The starting design is a nanobody that lays its three binding loops, CDR1 to CDR3, across strands and loops of its target, an ethanolamine utilization protein from Hypocreomycetidae. All structures and binding outcomes here come from computation, not experiment.

Target sequence: MPFTHKSQAVSKNQPAMDGSTNAFGGDVVSTSDVGSSNPISAGFFRIEKGEPCVFTYEFDEAKYFTEGQCQVEDETGAKVVAKAGDVMLFTKGSTISFSTDTYALAFFCDQRAKL

Starting nanobody: DVQLVESGGGLVQAGGSLRLSCAASGFTVGDVRNYWGRQAPGKGREWVSDIWGPNDRKYYASSVKGRFTISRDNAKNTLYLQMNNLKPEDTALYYCVKVTQVTRFSQEKVWGQGTQVTVSS

Co-folded model of the target and the binder:
């Protein structure tokens, strides 16, 4: 198939992340489904107030923040507050902390097979 | 086997201080993310303070920021929580947690049994 369409995807695709009480996310579309040797997998990430989501990347990820605001810090101490409209890029091998006093919602695209 | 053993809790007057320890075995405390959580009577578990990365990045819940300090000693394989200016609302069972990333969307947590902190007014 030349393309895949998932209508209303953000409202339907925020499953709770296992082991977390305040982070949500899952894949919505992936080129794994069409046999790509270098797949991308994309979906939505939501975080609410509470425990930081700390993640070590084993792949590259682009993230586009659509709502709210998110404190983002790397292991060197560099930090920003990502807001709606912001794009961030995270590279393989980096460890990143995501946290918020309110909430944040982002679209991501990861270089990895679907999960 | 992974184990986490907390100690250092007790009864303390409001305004006082305590230092909690979490002795770890079965893994190296400096290689993973660790946090302190607490559970007050009749309430759910609350995340308190977090430490991760080779430069020991530290995070605190707003309710404890400025009063509590997380640290770790890799030579002793021990996580610490220095608690200053304690308040009655800090009364809780305090436990340490080892966090391991399993997939992009899942984490595995190992909890200690906890140490009781009681703050009297």
């Amino acid at each position: 198939m030349p393309f895949t369409h998932k209508s209303q995807a953000v409202s339907k695709n925020q499953p709770a992340m296992d082991g977390s009480t305040n982070a949500f996310g899952g894949d919505v579309v992936s080129t794994s489904d069409v046999g790509s040797s270098n797949p991308i997998s994309a979906g939505f990430f939501r975080i609410e107030k509470g425990e930081p989501c700390v993640f070590t990347y084993e792949f590259d990820e682009a993230k586009y923040f659509t709502e709210g605001q998110c404190q983002v810090e790397d292991e060197t101490g560099a930090k920003v507050v990502a807001k709606a409209g912001d794009v961030m890029l995270f590279t393989k091998g980096s460890t990143i902390s995501f946290s918020t006093d309110t909430y944040a919602l982002a679209f991501f695209c990861d270089q990895r097979a679907k999960l | 086997d992974v184990q986490l053993v907390e100690s250092g809790g007790g009864l303390v007057q409001a305004g006082g201080s305590l230092r909690l320890s979490c002795a770890a075995s079965g893994f190296t405390v400096g290689d993973v993310r660790n946090y302190w959580g607490r559970q007050a009577p009749g309430k759910g578990r609350e995340w308190v303070s977090d430490i991760w990365g080779p430069n020991d990045r530290k995070y605190y819940a707003s309710s404890v920021k400025g009063r509590f300090t997380i640290s770790r000693d890799n030579a002793k394989n021990t996580l610490y929580l220095q608690m200053n200016n304690l308040k009655p609302e800090d009364t809780a069972l305090y436990y340490c947690v080892k966090v391991t990333q399993v997939t992009r969307f899942s984490q595995e947590k190992v909890w200690g049994q906890g140490t009781q902190v009681t703050v009297s007014s």

Numbering is sequential along each chain and follows no antibody scheme. The binder's R33, Y35, W47 and K109 gather around target E51, while its CDR2 faces the acidic stretch from target E73 to E75. In CDR3, R104 lies against target F55, F105 sits between target M17 and L115, and the backbone hydrogen-bonds to that of target D18. Each mutant is compared with the baseline, the best design so far, and every substitution is in the binder.

Given N55→D + F105→D, the model expects greatly diminished binding and cannot place the nanobody reliably. Binder F105 normally packs against target M17, G25, G26, D27, F108, R112 and L115, a largely nonpolar setting that probably suits a carboxylate poorly. Aspartate at binder position 55 also adds negative charge near target E75, so either substitution could contribute.

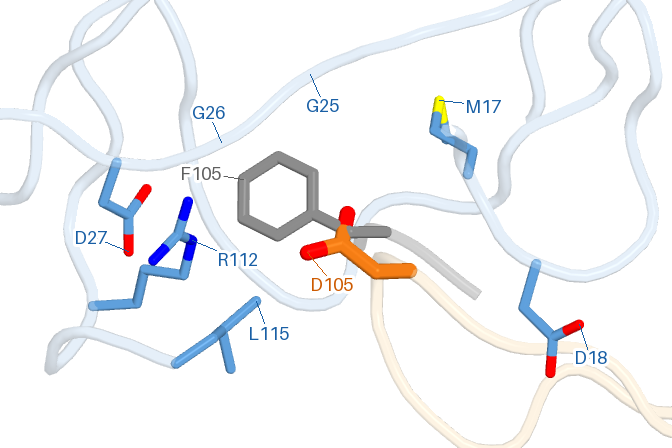
F105→D near target M17, D27 and L115, with the old side chain gray, the new one orange and target residues blue. Dashes in these pictures mark polar contacts in a single prediction; some don't hold up in repeat predictions, and the text doesn't count them.

T103→N + R104→S is a predicted gain for binding. In CDR3, N103 rests on target L115, which threonine only grazes. Binder R104 forms salt bridges with target E61 and D110 but lies near the positive K63 and R112. Serine gives up the bridges, stays against target F55 and hydrogen-bonds to R112. Less repulsion and closer packing are both plausible causes, and the pair enters the baseline.

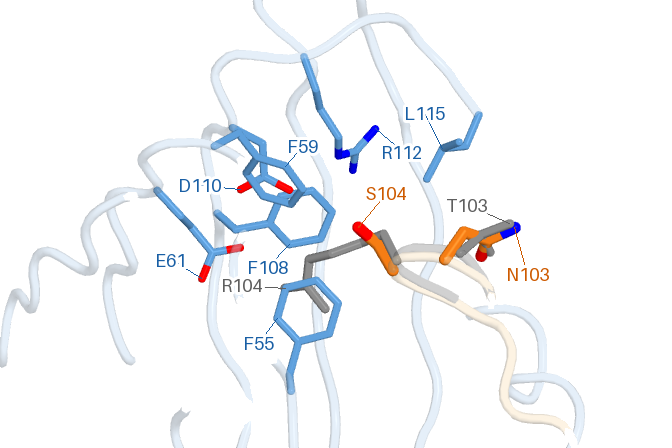
T103→N + R104→S, with target F55, E61, D110, R112 and L115.

When R33→F + Y59→L is introduced into the baseline, predicted binding declines. In CDR1, phenylalanine still touches target V54 but loses arginine's salt bridge to E51 and hydrogen bond to the P52 backbone. In CDR2, leucine trades tyrosine's hydrogen bond to target E73 for contact with P52. Nonpolar contact seems a poor replacement for these polar links.

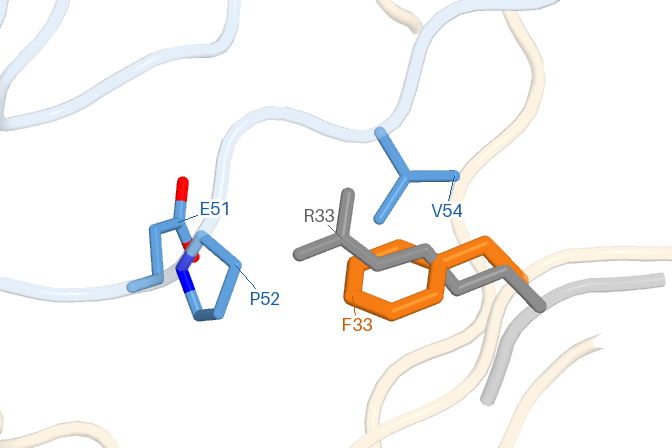
R33→F beside target E51, P52 and V54.

As a variant of the baseline, W52→F is predicted to bind about equally well. The smaller CDR2 ring keeps target V54 and S97 but leaves E75 and T95. Nearby, binder R57 gains a hydrogen bond to the backbone of target D74, which may compensate. The baseline keeps tryptophan.

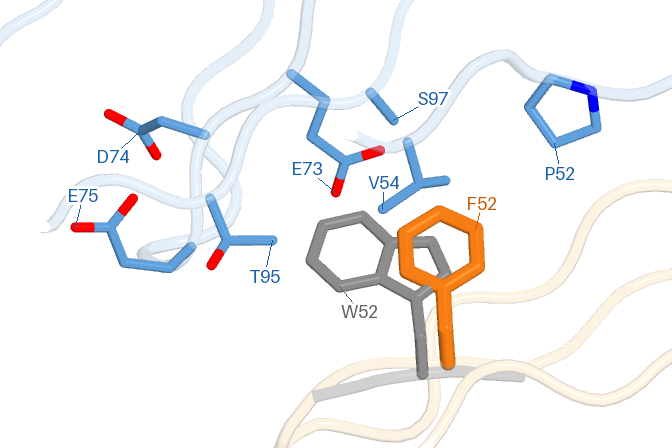
W52→F, with target V54, E75, T95 and S97.

As for D50→I + F105→L, the nanobody ends up binding worse in the model. Isoleucine removes a negative CDR2 charge near target E51 and touches P52. Leucine, however, retains only G25, G26 and L115 of the ring's target partners, and the backbone bond to target D18 at this position disappears. Binder R33 also loses its salt bridge. These losses apparently outweigh any relief of charge.

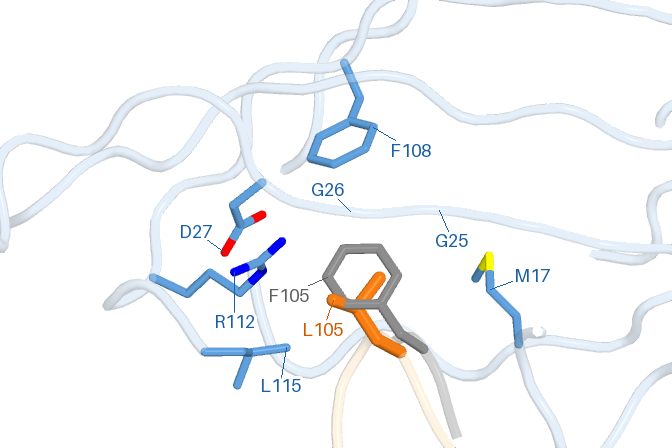
F105→L among target M17, G25, G26, F108 and L115.

Given W52→H + K109→Y, the model expects diminished binding. Histidine hydrogen-bonds to target S97 but no longer reaches E75 or T95. In CDR3, tyrosine preserves lysine's bond to the backbone of target G19, while reducing the E51 salt bridge to a hydrogen bond. Since binder position 52 tolerates phenylalanine, the lost charge is a reasonable suspect, though histidine may carry its own cost.

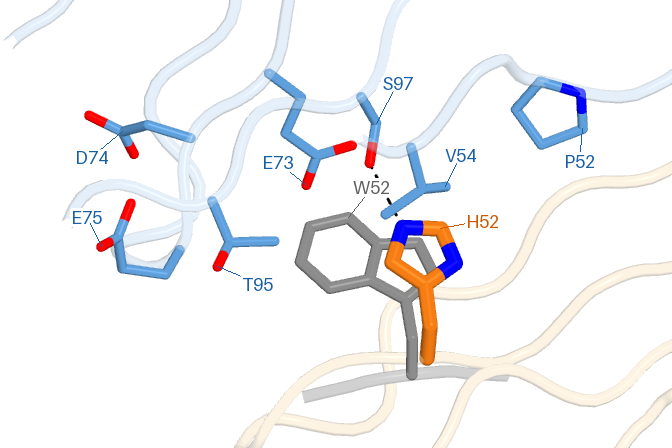
W52→H, with target P52, V54, E75 and S97.

N103→G is a large predicted loss for binding, leaving no dependable model of the complex. Asparagine's contact with target L115 hardly explains so much. Glycine may make CDR3 too flexible to hold its binding shape.

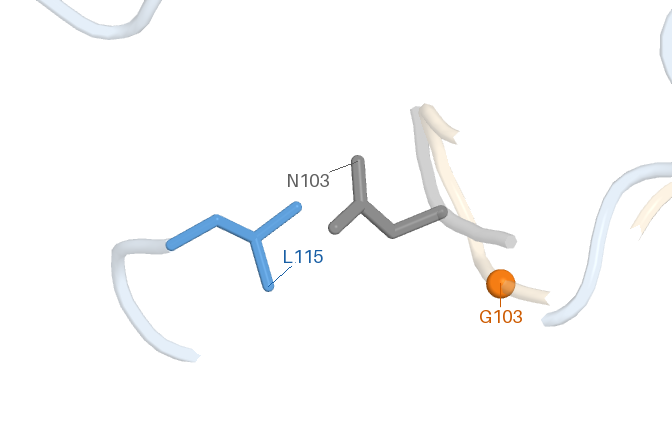
N103→G next to target L115.

When R57→I is introduced, predicted binding improves greatly. This CDR2 position gives up a salt bridge with target E73 and instead packs against E73 and E75, while binder W52 gains contact with target D74, and binder R33 and D50 with target P52. Glutamates have nonpolar stems, and covering them may be worth more than a salt bridge made by a flexible arginine. I57 joins the baseline.

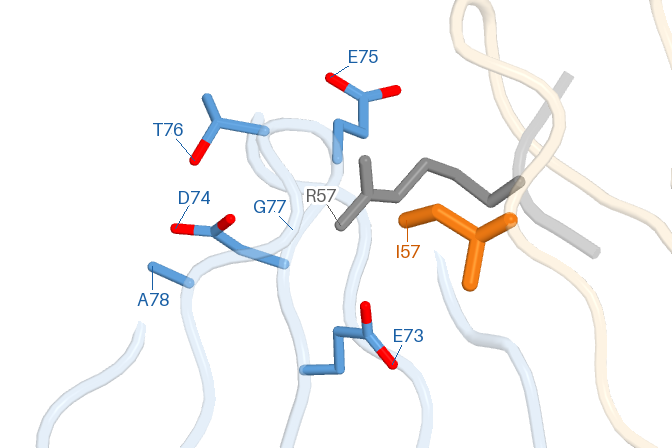
R57→I alongside target E73, D74 and E75.

As a variant of this baseline, R33→L is predicted to be a far weaker binder, with no trustworthy placement on the target. Leucine's side chain can supply neither the salt bridge to target E51 nor the hydrogen bond to the P52 backbone, suggesting that arginine's polar tip anchors CDR1.

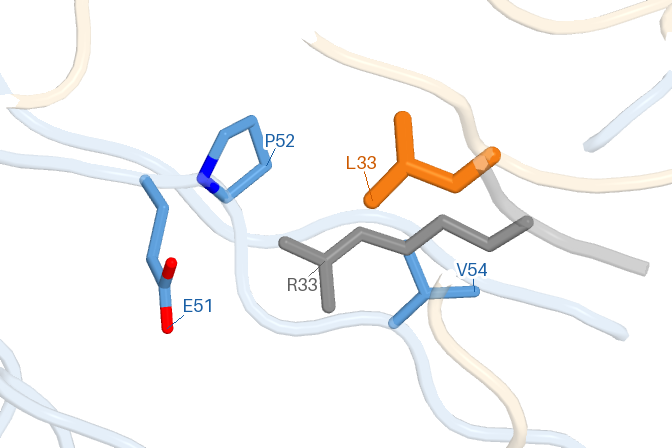
R33→L, with target E51, P52 and V54.

With Y35→P + I57→L, the nanobody ends up binding worse in the prediction. Leucine still covers target E73 and E75 and adds G77, while proline, like tyrosine, only brushes target E51. These direct contacts explain little, but the packing recently gained by binder R33, D50 and W52 is lost. Proline may distort the end of CDR1, or leucine's different branching may shift the fit.

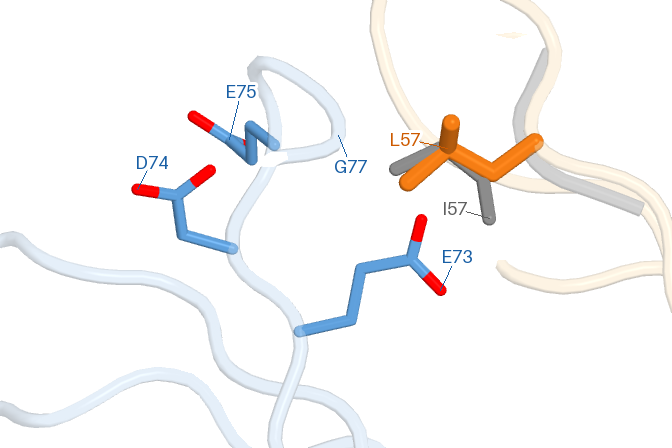
I57→L near target E73, E75 and G77.

Given R33→Q + Q107→L, the model expects weaker binding. Glutamine at binder position 33 keeps the hydrogen bond to target P52 and the contact with V54, but lacks the charge to pair with E51. Leucine in CDR3 preserves the existing contacts with target D18 and G19, so the missing salt bridge is the likelier cause.

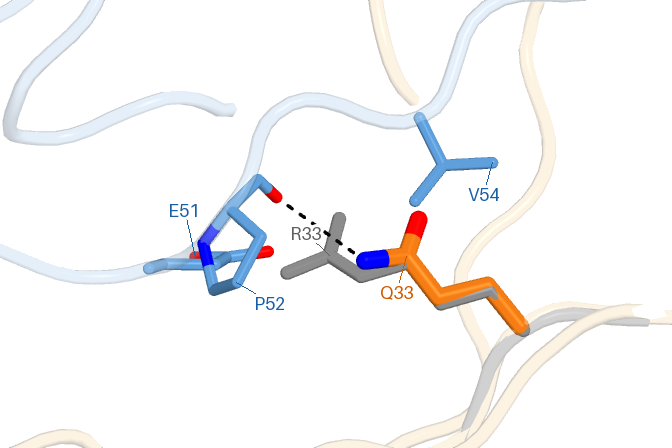
R33→Q facing target E51, P52 and V54.

Y59→A + Q101→G is a large loss for computed binding. Binder Y59 by now hydrogen-bonds to target E73 and S97 and leans on P52, which alanine scarcely reaches. In CDR3, Q101 lies against target F55 and T56 and bonds to the T56 backbone, whereas glycine makes no lasting contact. Two separate footholds vanish together, so their shares of the loss are unknown.

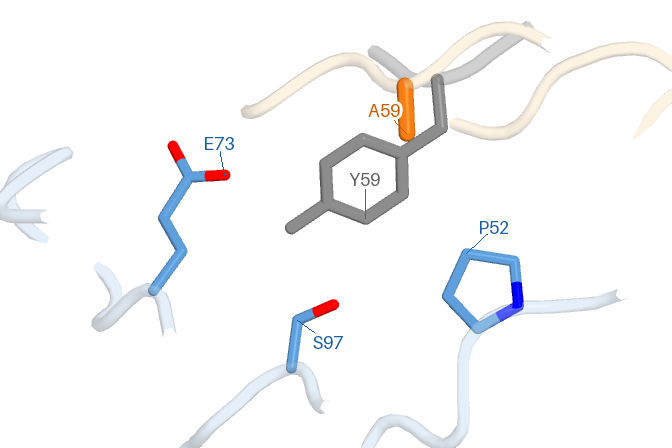
Y59→A, with target P52, E73 and S97.

When R33→H is introduced, modelled binding declines. Histidine touches target V54 but loses the links to E51 and P52. Being shorter and mostly uncharged, it fits the inference from the other substitutions here that the position needs both reach and positive charge.

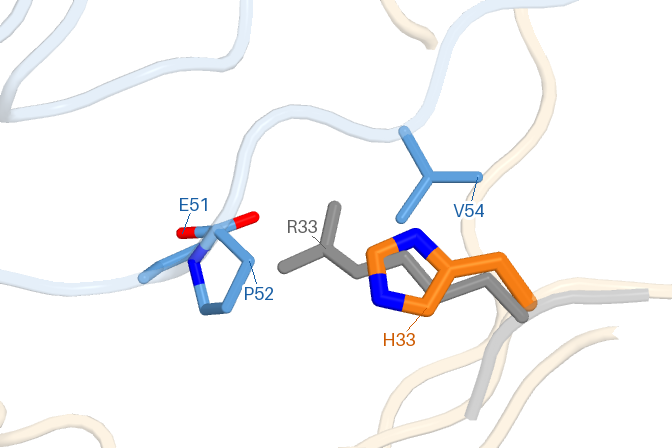
R33→H near target E51, P52 and V54.

The N55→H mutant is predicted to be about as effective a binder as the baseline. Asparagine's hydrogen bond to the backbone of target E75 gives way to glancing contact with E75 and T76, so this CDR2 bond appears to matter little. The baseline retains asparagine.

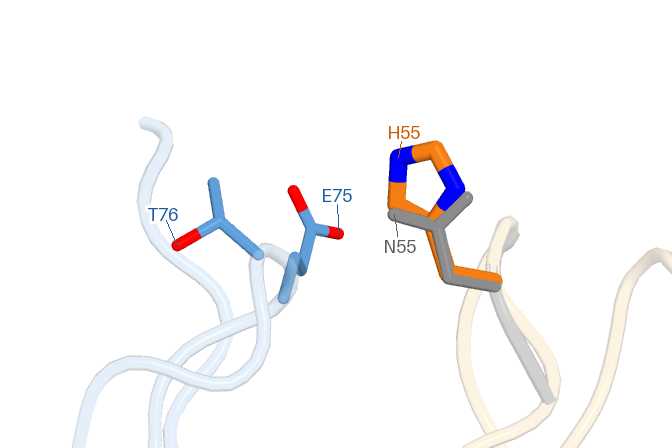
N55→H beside target E75 and T76.

As for D31→S + Q107→P, predicted binding ends up far worse, and no convincing complex emerges. D31 in CDR1 has no stable target contact, but binder Q107 pairs backbone to backbone with target D18. Proline lacks an amide hydrogen and restricts the chain's shape, either of which could disrupt that pairing.

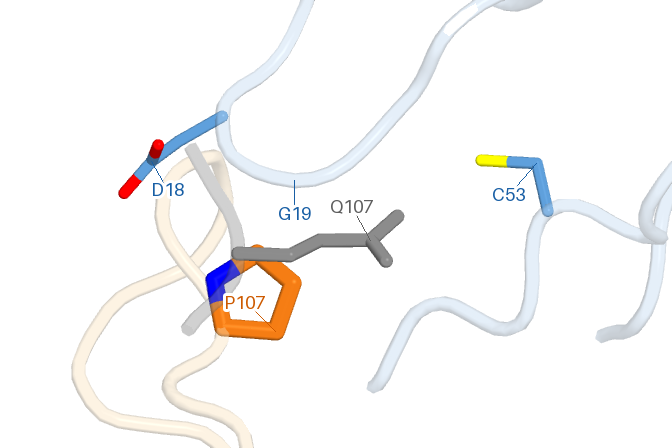
Q107→P, with target D18, G19 and C53.

Given D31→S + Q107→F, the model expects improved binding. Phenylalanine keeps the backbone bond to target D18 and the contact with G19, and extends to C53. Binder S31 stays clear of the target, so the added packing is the more visible explanation, although an effect of removing the charge cannot be excluded. The contrast with the previous mutant, which shares S31, points to proline as the problem there. Both substitutions enter the baseline.

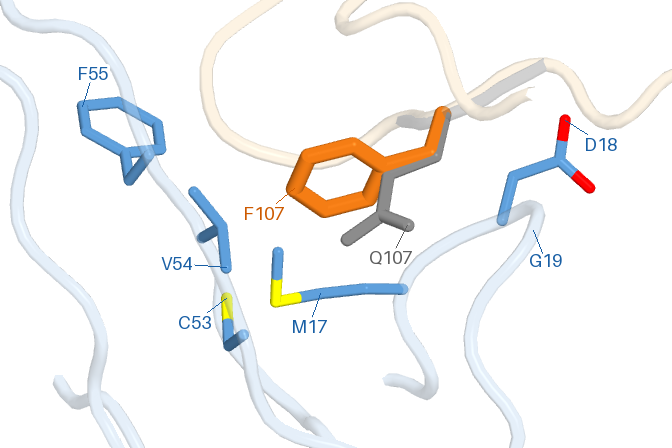
Q107→F, with target D18, G19 and C53.

W52→F + S104→R is a predicted loss for binding. Phenylalanine loses contact with target E73, D74 and E75. Arginine restores the bridges to target E61 and D110, but gives up the hydrogen bond to R112 and again brings like charge near K63 and R112. The earlier neutral result for W52→F casts suspicion on arginine, though tryptophan now has more contact to lose.

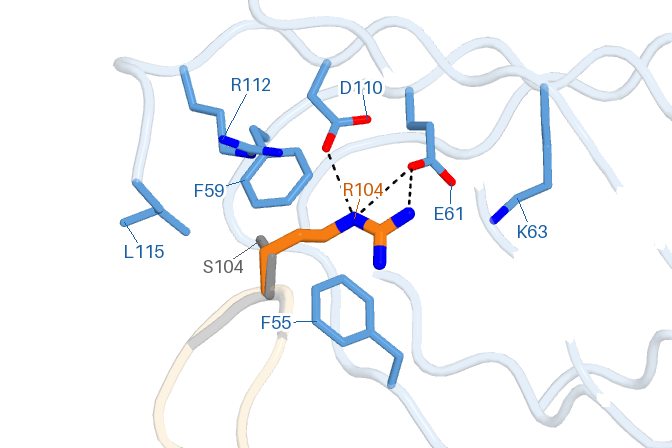
S104→R among target E61, K63, D110 and R112.

The best design overall carries D31→S + R57→I + T103→N + R104→S + Q107→F. It is predicted to bind far better than the start, with a confidently modelled interface.

Final sequence: DVQLVESGGGLVQAGGSLRLSCAASGFTVGSVRNYWGRQAPGKGREWVSDIWGPNDIKYYASSVKGRFTISRDNAKNTLYLQMNNLKPEDTALYYCVKVTQVNSFSFEKVWGQGTQVTVSS

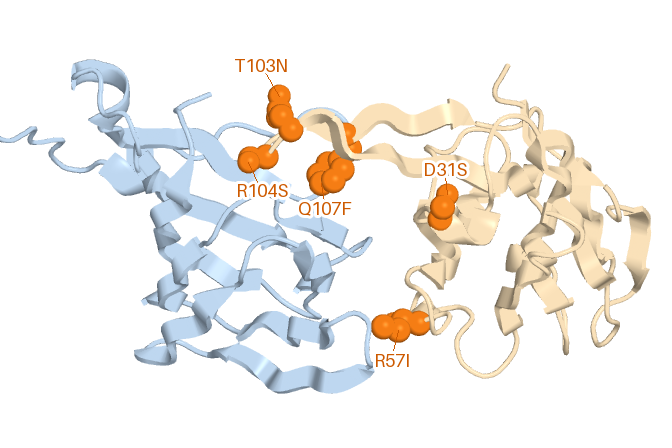
The final complex, with the target pale blue, the binder pale orange and side chains that differ from the start as orange spheres.

Against this target, the predictions favor positive charge around target E51, most clearly from binder R33 and probably also from K109. Along target E73 to E75 they favor packing, with isoleucine at binder position 57 and a large aromatic ring at 52, beside a hydrogen-bonding tyrosine at 59. In CDR3, the favored design has Q101 bonded to the backbone of target T56, N103 against target L115, and a small polar residue at 104 next to target R112. Binder F105 fills the site around target M17 and F108, and binder F107 reaches target C53, both pairing their backbones with target D18.

Several of these preferences rest on paired substitutions and are correspondingly less certain. With that caution, the predictions argue against removing the charge at binder position 33, placing glycine at 103 or arginine at 104, shrinking or charging 105, stripping the side chains from 59 and 101 together, and putting proline at 107 or possibly at 35.